The target was a NUMOD4 domain-containing protein from Dictyobacter, possibly a single domain of it: MMERLAEVRTINEAVWANVNGRNNGVYARMADGAIHRINRARRVRGVLQVHSLHTGSWVSPVEVYQA

The starting binder was an antibody Fv: VH: QVQLVQSGAEVKKPGASVKVSCKASGYTYTDGSANWVRQAPGQGLEWMGLIYLDDGETNYAQKLQGRVTMTTDTSTSTAYMELRSLRSDDTAVYYCARSSRSVPMAYWGQGTLVTVSS VL: DIQMTQSPSSLSASVGDRVTITCKASQNIYIDLGWYQQKPGKAPKRLIYSASNLQSGVPSRFSGSGSGTEFTLTISNLQPEDFATYYCQQEDVLPFTFGQGTKLEIK

Structure prediction before any mutation:
């Protein structure tokens, strides 16, 4: 069951724990339906952005969740 | 259109080093990743490592740790892979692959044959 | 490291056939699985990303499915140009390991 995450701090805590093997992976869904495994989050001028583990791109998701 | 052009084939002796370049054209983003993959003659694909273009952070395959260095030059849109202390079993075609915004390893270079022989 | 095991290692099929290639991961990789095609003397070409999404320019006769630990690539209406070796790759956690490959020969 997925758990939605909205705050930068919460997302970064989840990805840190995941990198250390303690929880499930953190993912971002894009408006076009693409899914990215993520390893960082930030807010730039109020906009949530996440860093894709796969592509290394900073993207603006419609949803962030933990699997 | 994104195109990746790699440097030419190399012939090396054991113990030497090789540095392969991969120049991107048509790539307009400053972030992304560059992966390096090699393929020994008649063998499958082996992931070597990646470098993130925004901050230069790298991750290497464990078997290559200590022998490989991946770098980028953002001013020329060129990624580099250097492999040191070459051995005969490093003979392979070395590919670079770069991401699109949504697809990892979407664009591939033509490959660079590195032959290590005495 | 996550090990990726493909089956079969090779197969032969006729033009017009439907073939399926399976890839198994040694642990859960969710949907973080890509498929590649490689023809002799050429660089690999990505076919599928995120288990089931078709790369731009890839014919719709290619499809991917699966999640967790077991994934399939299906080629319908096999064409002569589909003679190639096919690789899966897990993209969930570093290092992003490849399967050993499946050679498809067209009769």
């Amino acid at each position: 069951m997925m758990e939605r995450l909205a705050e930068v701090r919460t997302i970064n805590e989840a990805v840190w724990a995941n990198v250390n093997g303690r929880n499930n992976g953190v993912y971002a869904r894009m408006a076009d339906g693409a899914i990215h495994r993520i390893n960082r989050a930030r807010r730039v001028r109020g906009v949530l952005q996440v860093h894709s583990l796969h592509t290394g791109s900073w993207v603006s998701p419609v949803e962030v969740y933990q699997a | 259109q994104v195109q990746l052009v790699q440097s030419g084939a190399e012939v090396k002796k054991p113990g030497a080093s090789v540095k392969v370049s991969c120049k991107a054209s048509g790539y307009t983003y400053t972030d992304g990743s560059a992966n390096w993959v090699r393929q020994a003659p008649g063998q499958g694909l082996e992931w070597m490592g990646l470098i993130y273009l925004d901050d230069g952070e790298t991750n290497y395959a464990q078997k290559l740790q200590g022998r490989v260095t991946m770098t980028t030059d953002t001013s020329t849109s060129t990624a580099y892979m250097e492999l040191r202390s070459l051995r005969s079993d490093d003979t392979a075609v070395y590919y670079c692959a770069r991401s699109s915004r949504s697809v990892p390893m979407a664009y591939w270079g033509q490959g660079t044959l590195v032959t290590v022989s005495s | 490291d996550i090990q990726m095991t493909q089956s079969p290692s090779s197969l032969s099929a006729s033009v017009g056939d439907r073939v399926t290639i399976t890839c198994k991961a040694s642990q859960n990789i969710y949907i973080d699985l890509g498929w590649y095609q490689q023809k002799p003397g050429k660089a690999p070409k990505r076919l599928i990303y995120s288990a089931s999404n078709l790369q731009s320019g890839v014919p719709s006769r290619f499809s991917g499915s699966g999640s967790g630990t077991e994934f399939t690539l299906t080629i319908s209406n096999l064409q002569p140009e589909d003679f190639a070796t096919y690789y899966c790759q897990q993209e969930d956690v570093l290092p992003f390991t490849f399967g050993q490959g499946t050679k498809l020969e067209i009769k």

Binder residues carry H: or L: for the heavy or light chain, and target residues have no prefix. Numbering is sequential along each chain and follows no antibody scheme. None of these binders was made or assayed; all structures and binding effects were computed.

The site centred on a target loop, Leu53, His54 and Thr55, and the strand that followed it from Gly56 to Trp58. The heavy chain hydrogen bonded to the backbone of this stretch and formed salt bridges with Arg40. The light chain met Leu53 and His54, along with the strand residues Tyr27, Ile35 and Arg37. Each round made one mutation in the template, the best design up to that point.

Round 1 changed L:serine 50 to aspartate, and the modelled interaction got weaker. The serine, in CDR-L2, had only grazed Ile35, and the variant could not be placed reliably on the target. A charge beside that hydrophobic side chain may have been unfavorable.

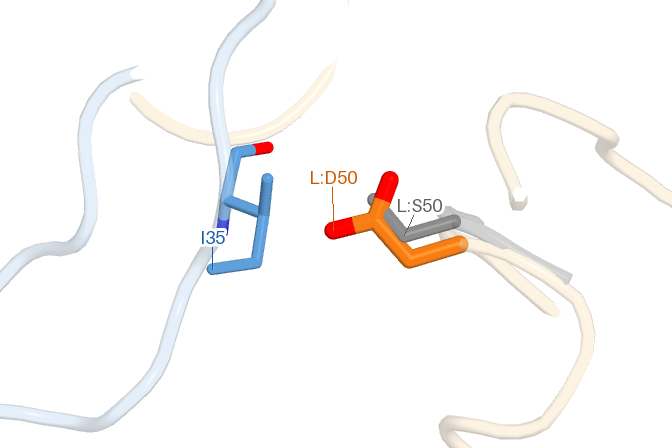
L:serine 50 to aspartate is overlaid on the earlier pose near Ile35, with the old side chain gray, the new one orange and the target blue. In every panel, a dashed line is a polar contact in that particular model; a bond that most other predictions lack is treated as absent in the text.

In round 2, H:serine 33 to glutamine weakened the predicted interaction. This CDR-H1 serine had hydrogen bonded to the Thr55 backbone through both its own backbone and its hydroxyl. The variant gave no dependable pose, but glutamine was plausibly too long for such a close approach.

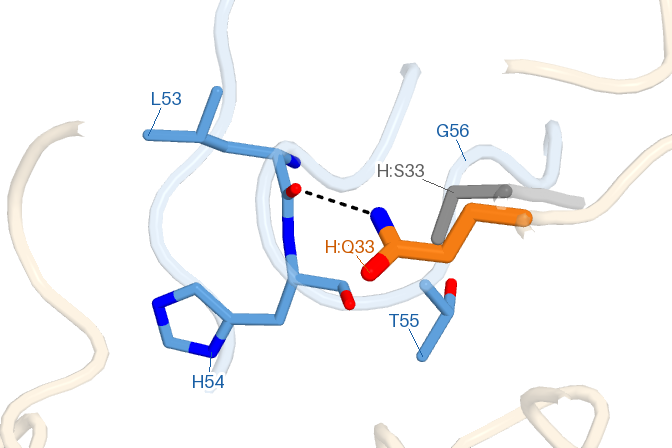
H:serine 33 to glutamine is shown with Leu53, His54, Thr55 and Gly56.

Round 3 took L:tyrosine 30 to phenylalanine, and the modelled interaction grew stronger. The CDR-L1 tyrosine had rested against Tyr27 and Ala67 and hydrogen bonded to Asn24. Phenylalanine kept the Tyr27 packing, while the backbone of H:Arg101 gained a hydrogen bond to Thr55. The ring apparently mattered more than its hydroxyl, and this variant became the template.

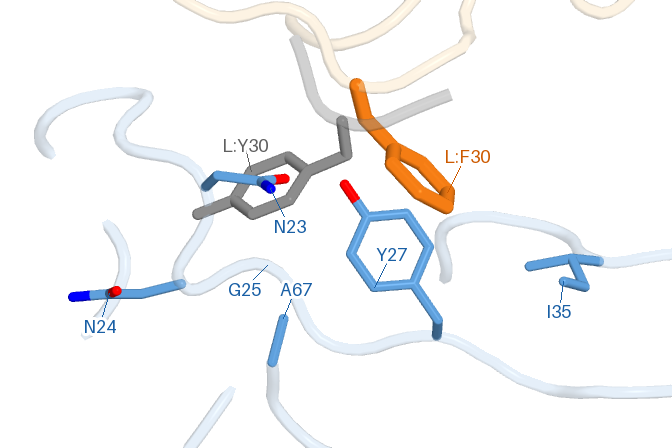
L:tyrosine 30 to phenylalanine appears among target residues including Asn24, Tyr27 and Ala67.

With H:serine 99 to tyrosine in round 4, the computed interaction became much weaker. The serine, in CDR-H3, had sat against Thr55 and hydrogen bonded to its backbone. No reliable pose emerged for tyrosine, whose ring probably needed more room than the loop allowed.

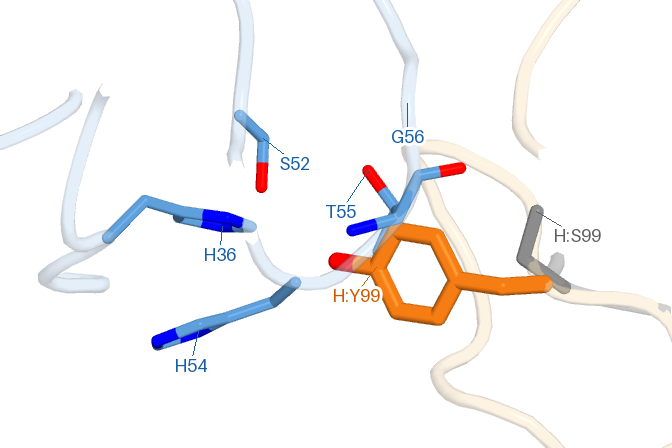
H:serine 99 to tyrosine is overlaid on the earlier pose with His36, Ser52, His54, Thr55 and Gly56.

Round 5 tried H:serine 99 to leucine, which greatly weakened the modelled interaction. Leucine added bulk and had no hydroxyl to offer the Thr55 backbone. Either could have been responsible, and the variant's placement was too uncertain to tell.

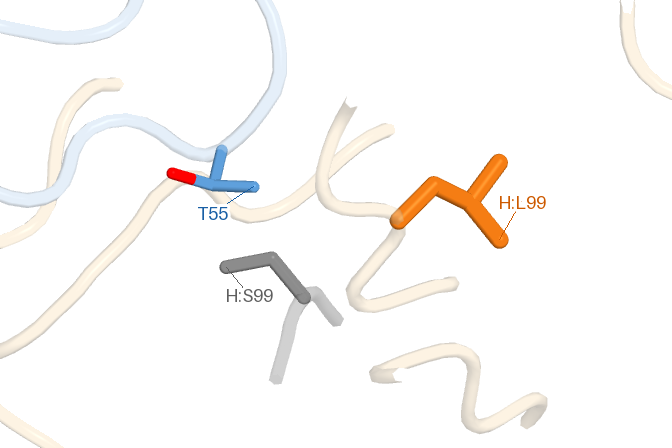
H:serine 99 to leucine is drawn beside Thr55 on the earlier pose.

The predicted interaction weakened in round 6, when the mutation was H:serine 102 to glycine. This CDR-H3 serine had only brushed His36 and Thr55, so its contacts explained little, and the variant had no trustworthy pose. Glycine may have made the binder's loop too flexible.

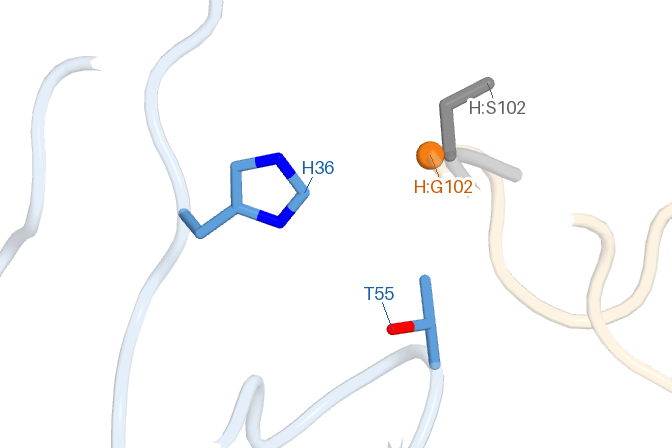
H:serine 102 to glycine is shown near His36 and Thr55.

Round 7 changed H:proline 104 to glycine, leaving the modelled interaction far weaker. The proline had packed against His54, whereas the variant could not be positioned with confidence. Losing the ring probably cost both a packing surface and a restraint on the shape of CDR-H3.

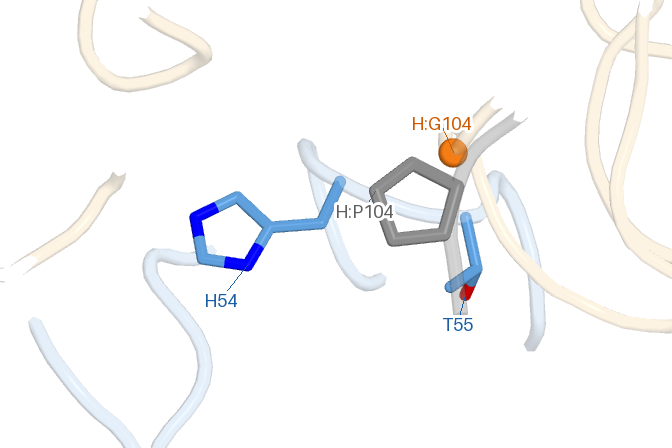
H:proline 104 to glycine is overlaid on the earlier pose beside His54 and Thr55.

In round 8, H:serine 99 to histidine sharply weakened the computed interaction. Histidine can form hydrogen bonds, yet no credible pose replaced the serine's hold on Thr55. Aromatic, aliphatic and polar replacements had fared alike, which suggested that size was their shared problem.

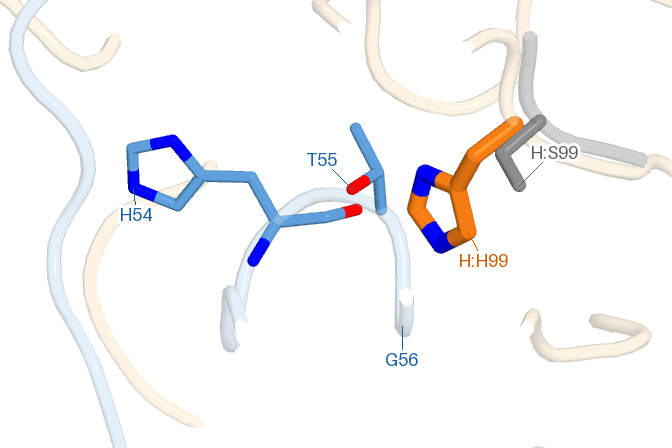
H:serine 99 to histidine is set on the earlier pose with His54, Thr55 and Gly56.

Round 9 changed L:aspartate 32 to serine and strengthened the modelled interaction. In the template this CDR-L1 aspartate had packed against His54; serine only skimmed His54 and Ile35. New hydrogen bonds appeared elsewhere, joining the H:Gly32 backbone to Ser57, H:Asp54 to His51, and L:Tyr49 to the target's Asp32. A smaller, uncharged residue may have let both chains settle better. The mutation joined L:Phe30 in the template.

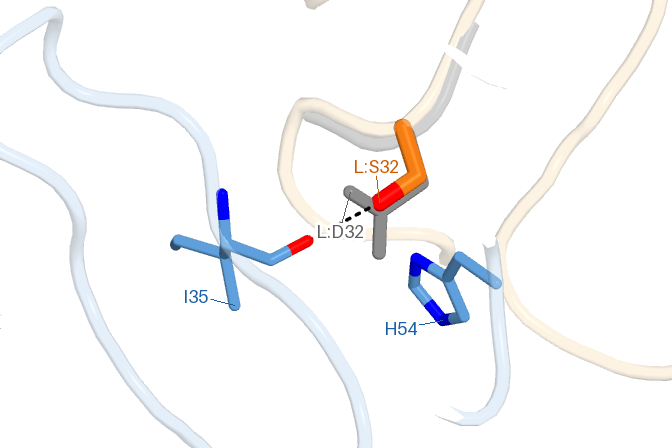
L:aspartate 32 to serine is shown near Ile35 and His54, with the earlier binder laid onto the variant's pose.

After L:phenylalanine 96 to tryptophan in round 10, the predicted interaction was about the same. The CDR-L3 phenylalanine had lightly touched Leu53 and His54, and the larger ring packed against His54. That closer contact brought no clear benefit, so the template kept phenylalanine.

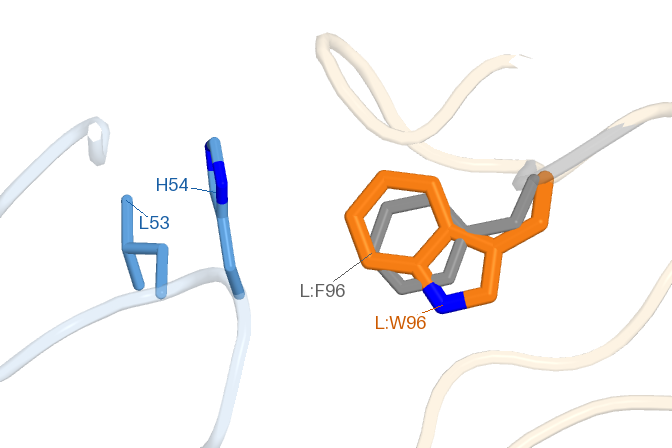
L:phenylalanine 96 to tryptophan appears beside Leu53 and His54.

Round 11, L:asparagine 53 to histidine, made the modelled interaction weaker. Histidine preserved this CDR-L2 position's hydrogen bond to the backbone of the target's Asp32 and added packing against Gly33. Elsewhere L:Leu94 reached Leu53, but H:Gly32 lost its bond to Ser57. These mixed changes did not clearly explain the result.

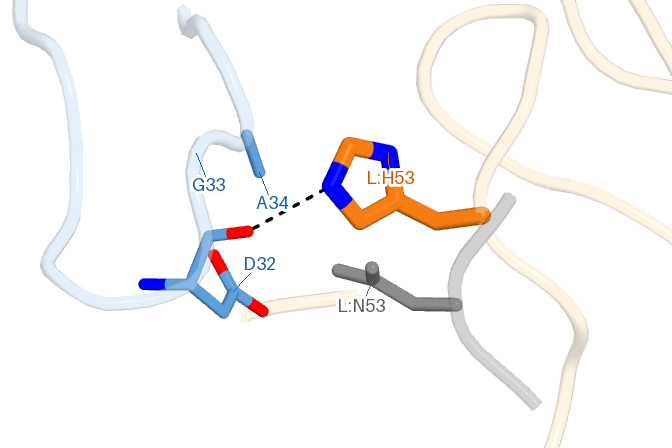
L:asparagine 53 to histidine is shown with the target's Asp32, Gly33 and Ala34.

Changing H:serine 100 to alanine in round 12 weakened the computed interaction. The serine had made glancing contact with Thr55 and Ser57, and alanine did so with Thr55 alone. Leu53 gained packing from L:Leu94 and L:Phe96 but lost it from H:Tyr52, and the bonds from H:Gly32 to Ser57 and H:Asp54 to His51 disappeared. The hydroxyl may have helped indirectly by shaping CDR-H3.

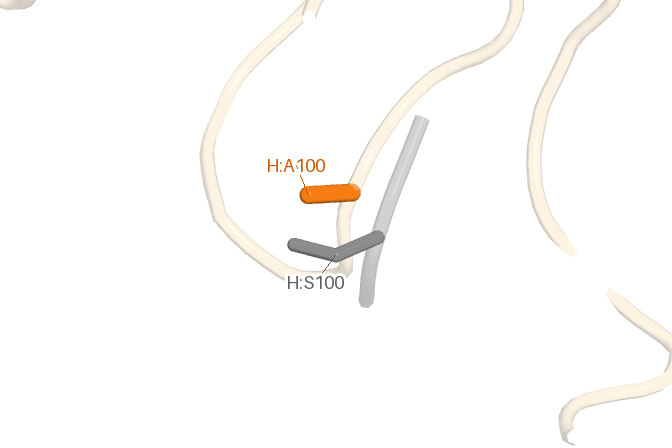
H:serine 100 to alanine is shown with no target residue near enough to draw.

Round 13 took H:glycine 32 to leucine, and the modelled interaction got much weaker. The glycine's backbone had hydrogen bonded to Gly56 and Ser57; leucine instead lay against Thr55 and Ser57. Its CDR-H1 neighbor H:Asp31 lost its hold on Ser57 and Trp58, and H:Tyr52 lost its bond to the Leu53 backbone. The side chain seemingly wedged the backbones apart, a cost that new contacts, including a salt bridge from H:Glu57 to Arg40, did not offset.

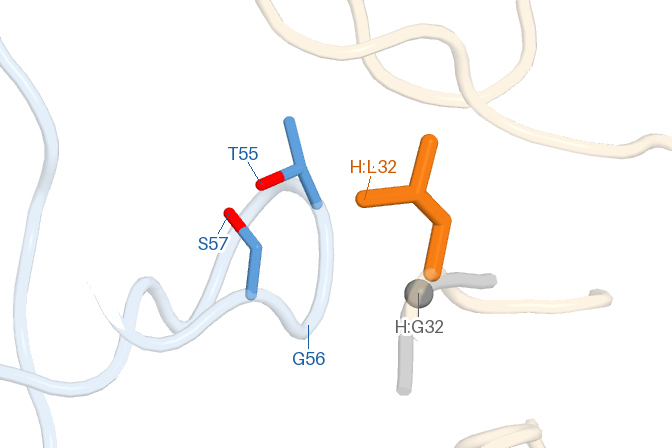
H:glycine 32 to leucine is drawn against Thr55, Gly56 and Ser57.

In round 14, H:aspartate 55 to glutamate gave a weaker predicted interaction. The CDR-H2 aspartate had formed a salt bridge with Arg40, while glutamate found no lasting partner. Other contacts shifted both ways, with CDR-L2 gaining at Gly33 and Ile35 as heavy-chain bonds to Thr55 and Ser57 were lost. The extra methylene probably put the same charge in a less useful place.

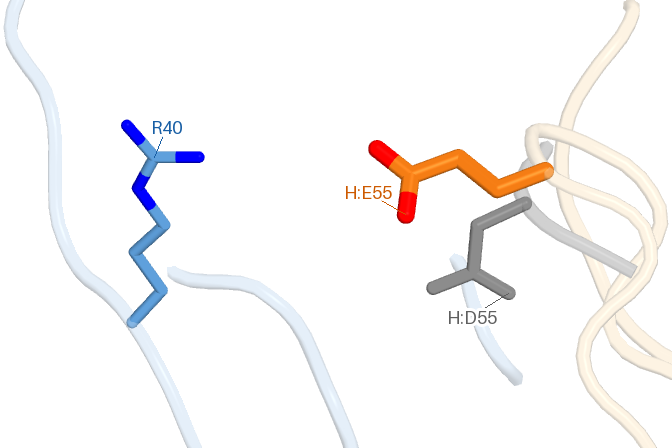
H:aspartate 55 to glutamate is shown with Arg40.

Round 15 changed H:aspartate 54 to serine, and the modelled interaction weakened. The aspartate, also in CDR-H2, had hydrogen bonded to His51, but serine merely grazed His51, Gly56 and Trp58. Despite some gains elsewhere, the bond from H:Arg101 to Trp58 and the packing of H:Tyr52 against Leu53 also went. Serine may have lacked the reach or charge to secure this edge.

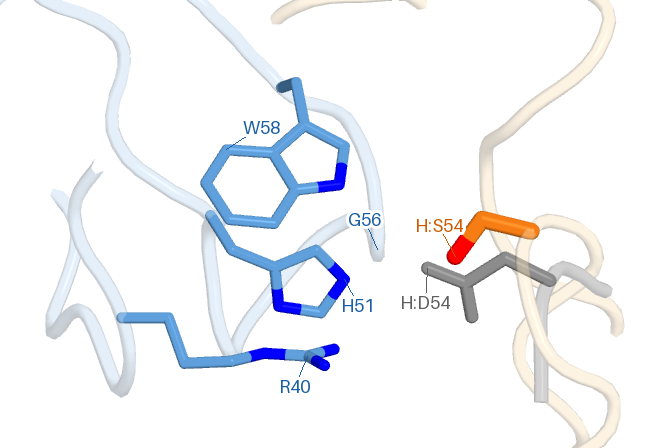
H:aspartate 54 to serine appears with Arg40, His51, Gly56 and Trp58.

H:serine 33 to threonine, in round 16, left the computed interaction essentially unchanged. Threonine kept the backbone pairing with Thr55 and traded the side-chain hydrogen bond for packing, while H:Gly32 lost its bond to Ser57. The position seemed to tolerate an added methyl better than the length of glutamine. Serine stayed in the template.

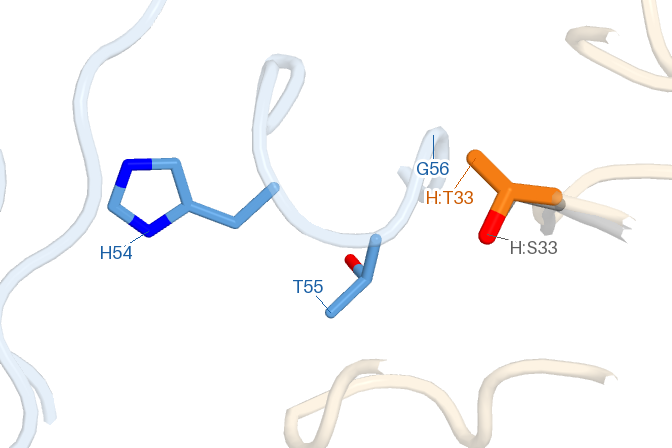
H:serine 33 to threonine is shown beside His54, Thr55 and Gly56.

Round 17 changed L:leucine 94 to proline, and the modelled interaction became stronger. Leucine had made no consistent contact in the template, whereas proline packed against Leu53. H:Ser33 and H:Asn35 gained hydrogen bonds to His54, as did H:Tyr52 to Asn39, although other heavy-chain bonds to His51, Thr55 and Ser57 were lost. Proline may have fixed CDR-L3 in a shape that suited the target loop. It was carried into the template.

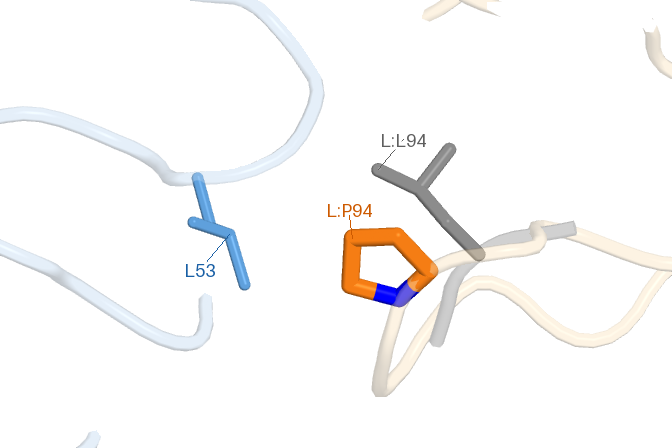
L:leucine 94 to proline is drawn next to Leu53.

In round 18, L:phenylalanine 96 to leucine made the predicted interaction far weaker. In this template the ring had packed against His54, but leucine held no stable contact. The newly gained bonds to His54 and Asn39 vanished, though H:Arg101 recovered its bond to Thr55. Since tryptophan had been tolerated earlier, the position probably needed a broad aromatic face.

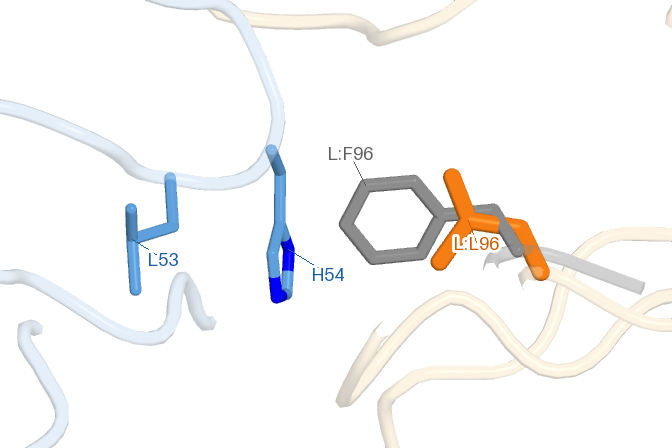
L:phenylalanine 96 to leucine is shown with Leu53 and His54.

The best design overall came from round 17 and combined L:tyrosine 30 to phenylalanine, L:aspartate 32 to serine and L:leucine 94 to proline. Its modelled interaction was far stronger than that of the starting binder, and its interface was predicted with confidence.

Its sequence was: VH: QVQLVQSGAEVKKPGASVKVSCKASGYTYTDGSANWVRQAPGQGLEWMGLIYLDDGETNYAQKLQGRVTMTTDTSTSTAYMELRSLRSDDTAVYYCARSSRSVPMAYWGQGTLVTVSS VL: DIQMTQSPSSLSASVGDRVTITCKASQNIFISLGWYQQKPGKAPKRLIYSASNLQSGVPSRFSGSGSGTEFTLTISNLQPEDFATYYCQQEDVPPFTFGQGTKLEIK

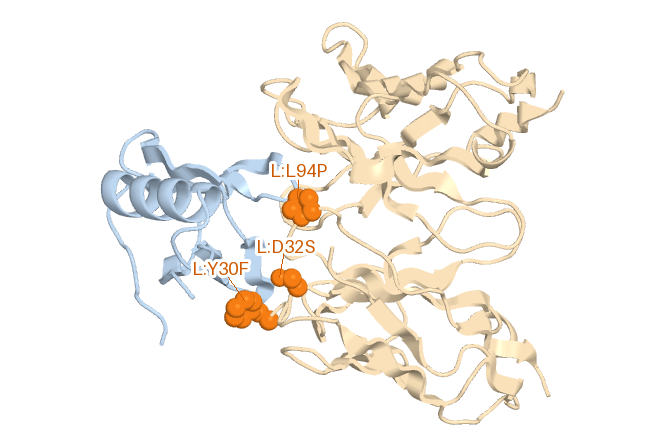
The whole final complex is shown with the target pale blue, the binder pale orange and the side chains that differ from the start as orange spheres.

Taken together, the predictions favored a binder that closely surrounded the target's Leu53 to Thr55 loop. On the heavy chain this meant small residues able to hydrogen bond to the target backbone: glycine at H:32, serine or threonine at H:33, and serine at H:99. Rings suited the loop's side chains, with H:Pro104 and an aromatic L:96 against His54, and L:Pro94 and H:Tyr52 against Leu53. Around that core, the models preferred phenylalanine at L:30 against Tyr27, a small neutral serine at L:32, asparagine at L:53, and aspartates at H:54 and H:55, although the final pose lacked the Arg40 salt bridge. They disfavored bulk beside Thr55 and Gly56, a negative charge at L:50 near Ile35, loss of the ring at L:96, and trimming of the CDR-H3 side chains at H:100, H:102 and H:104, even where these had hardly touched the target.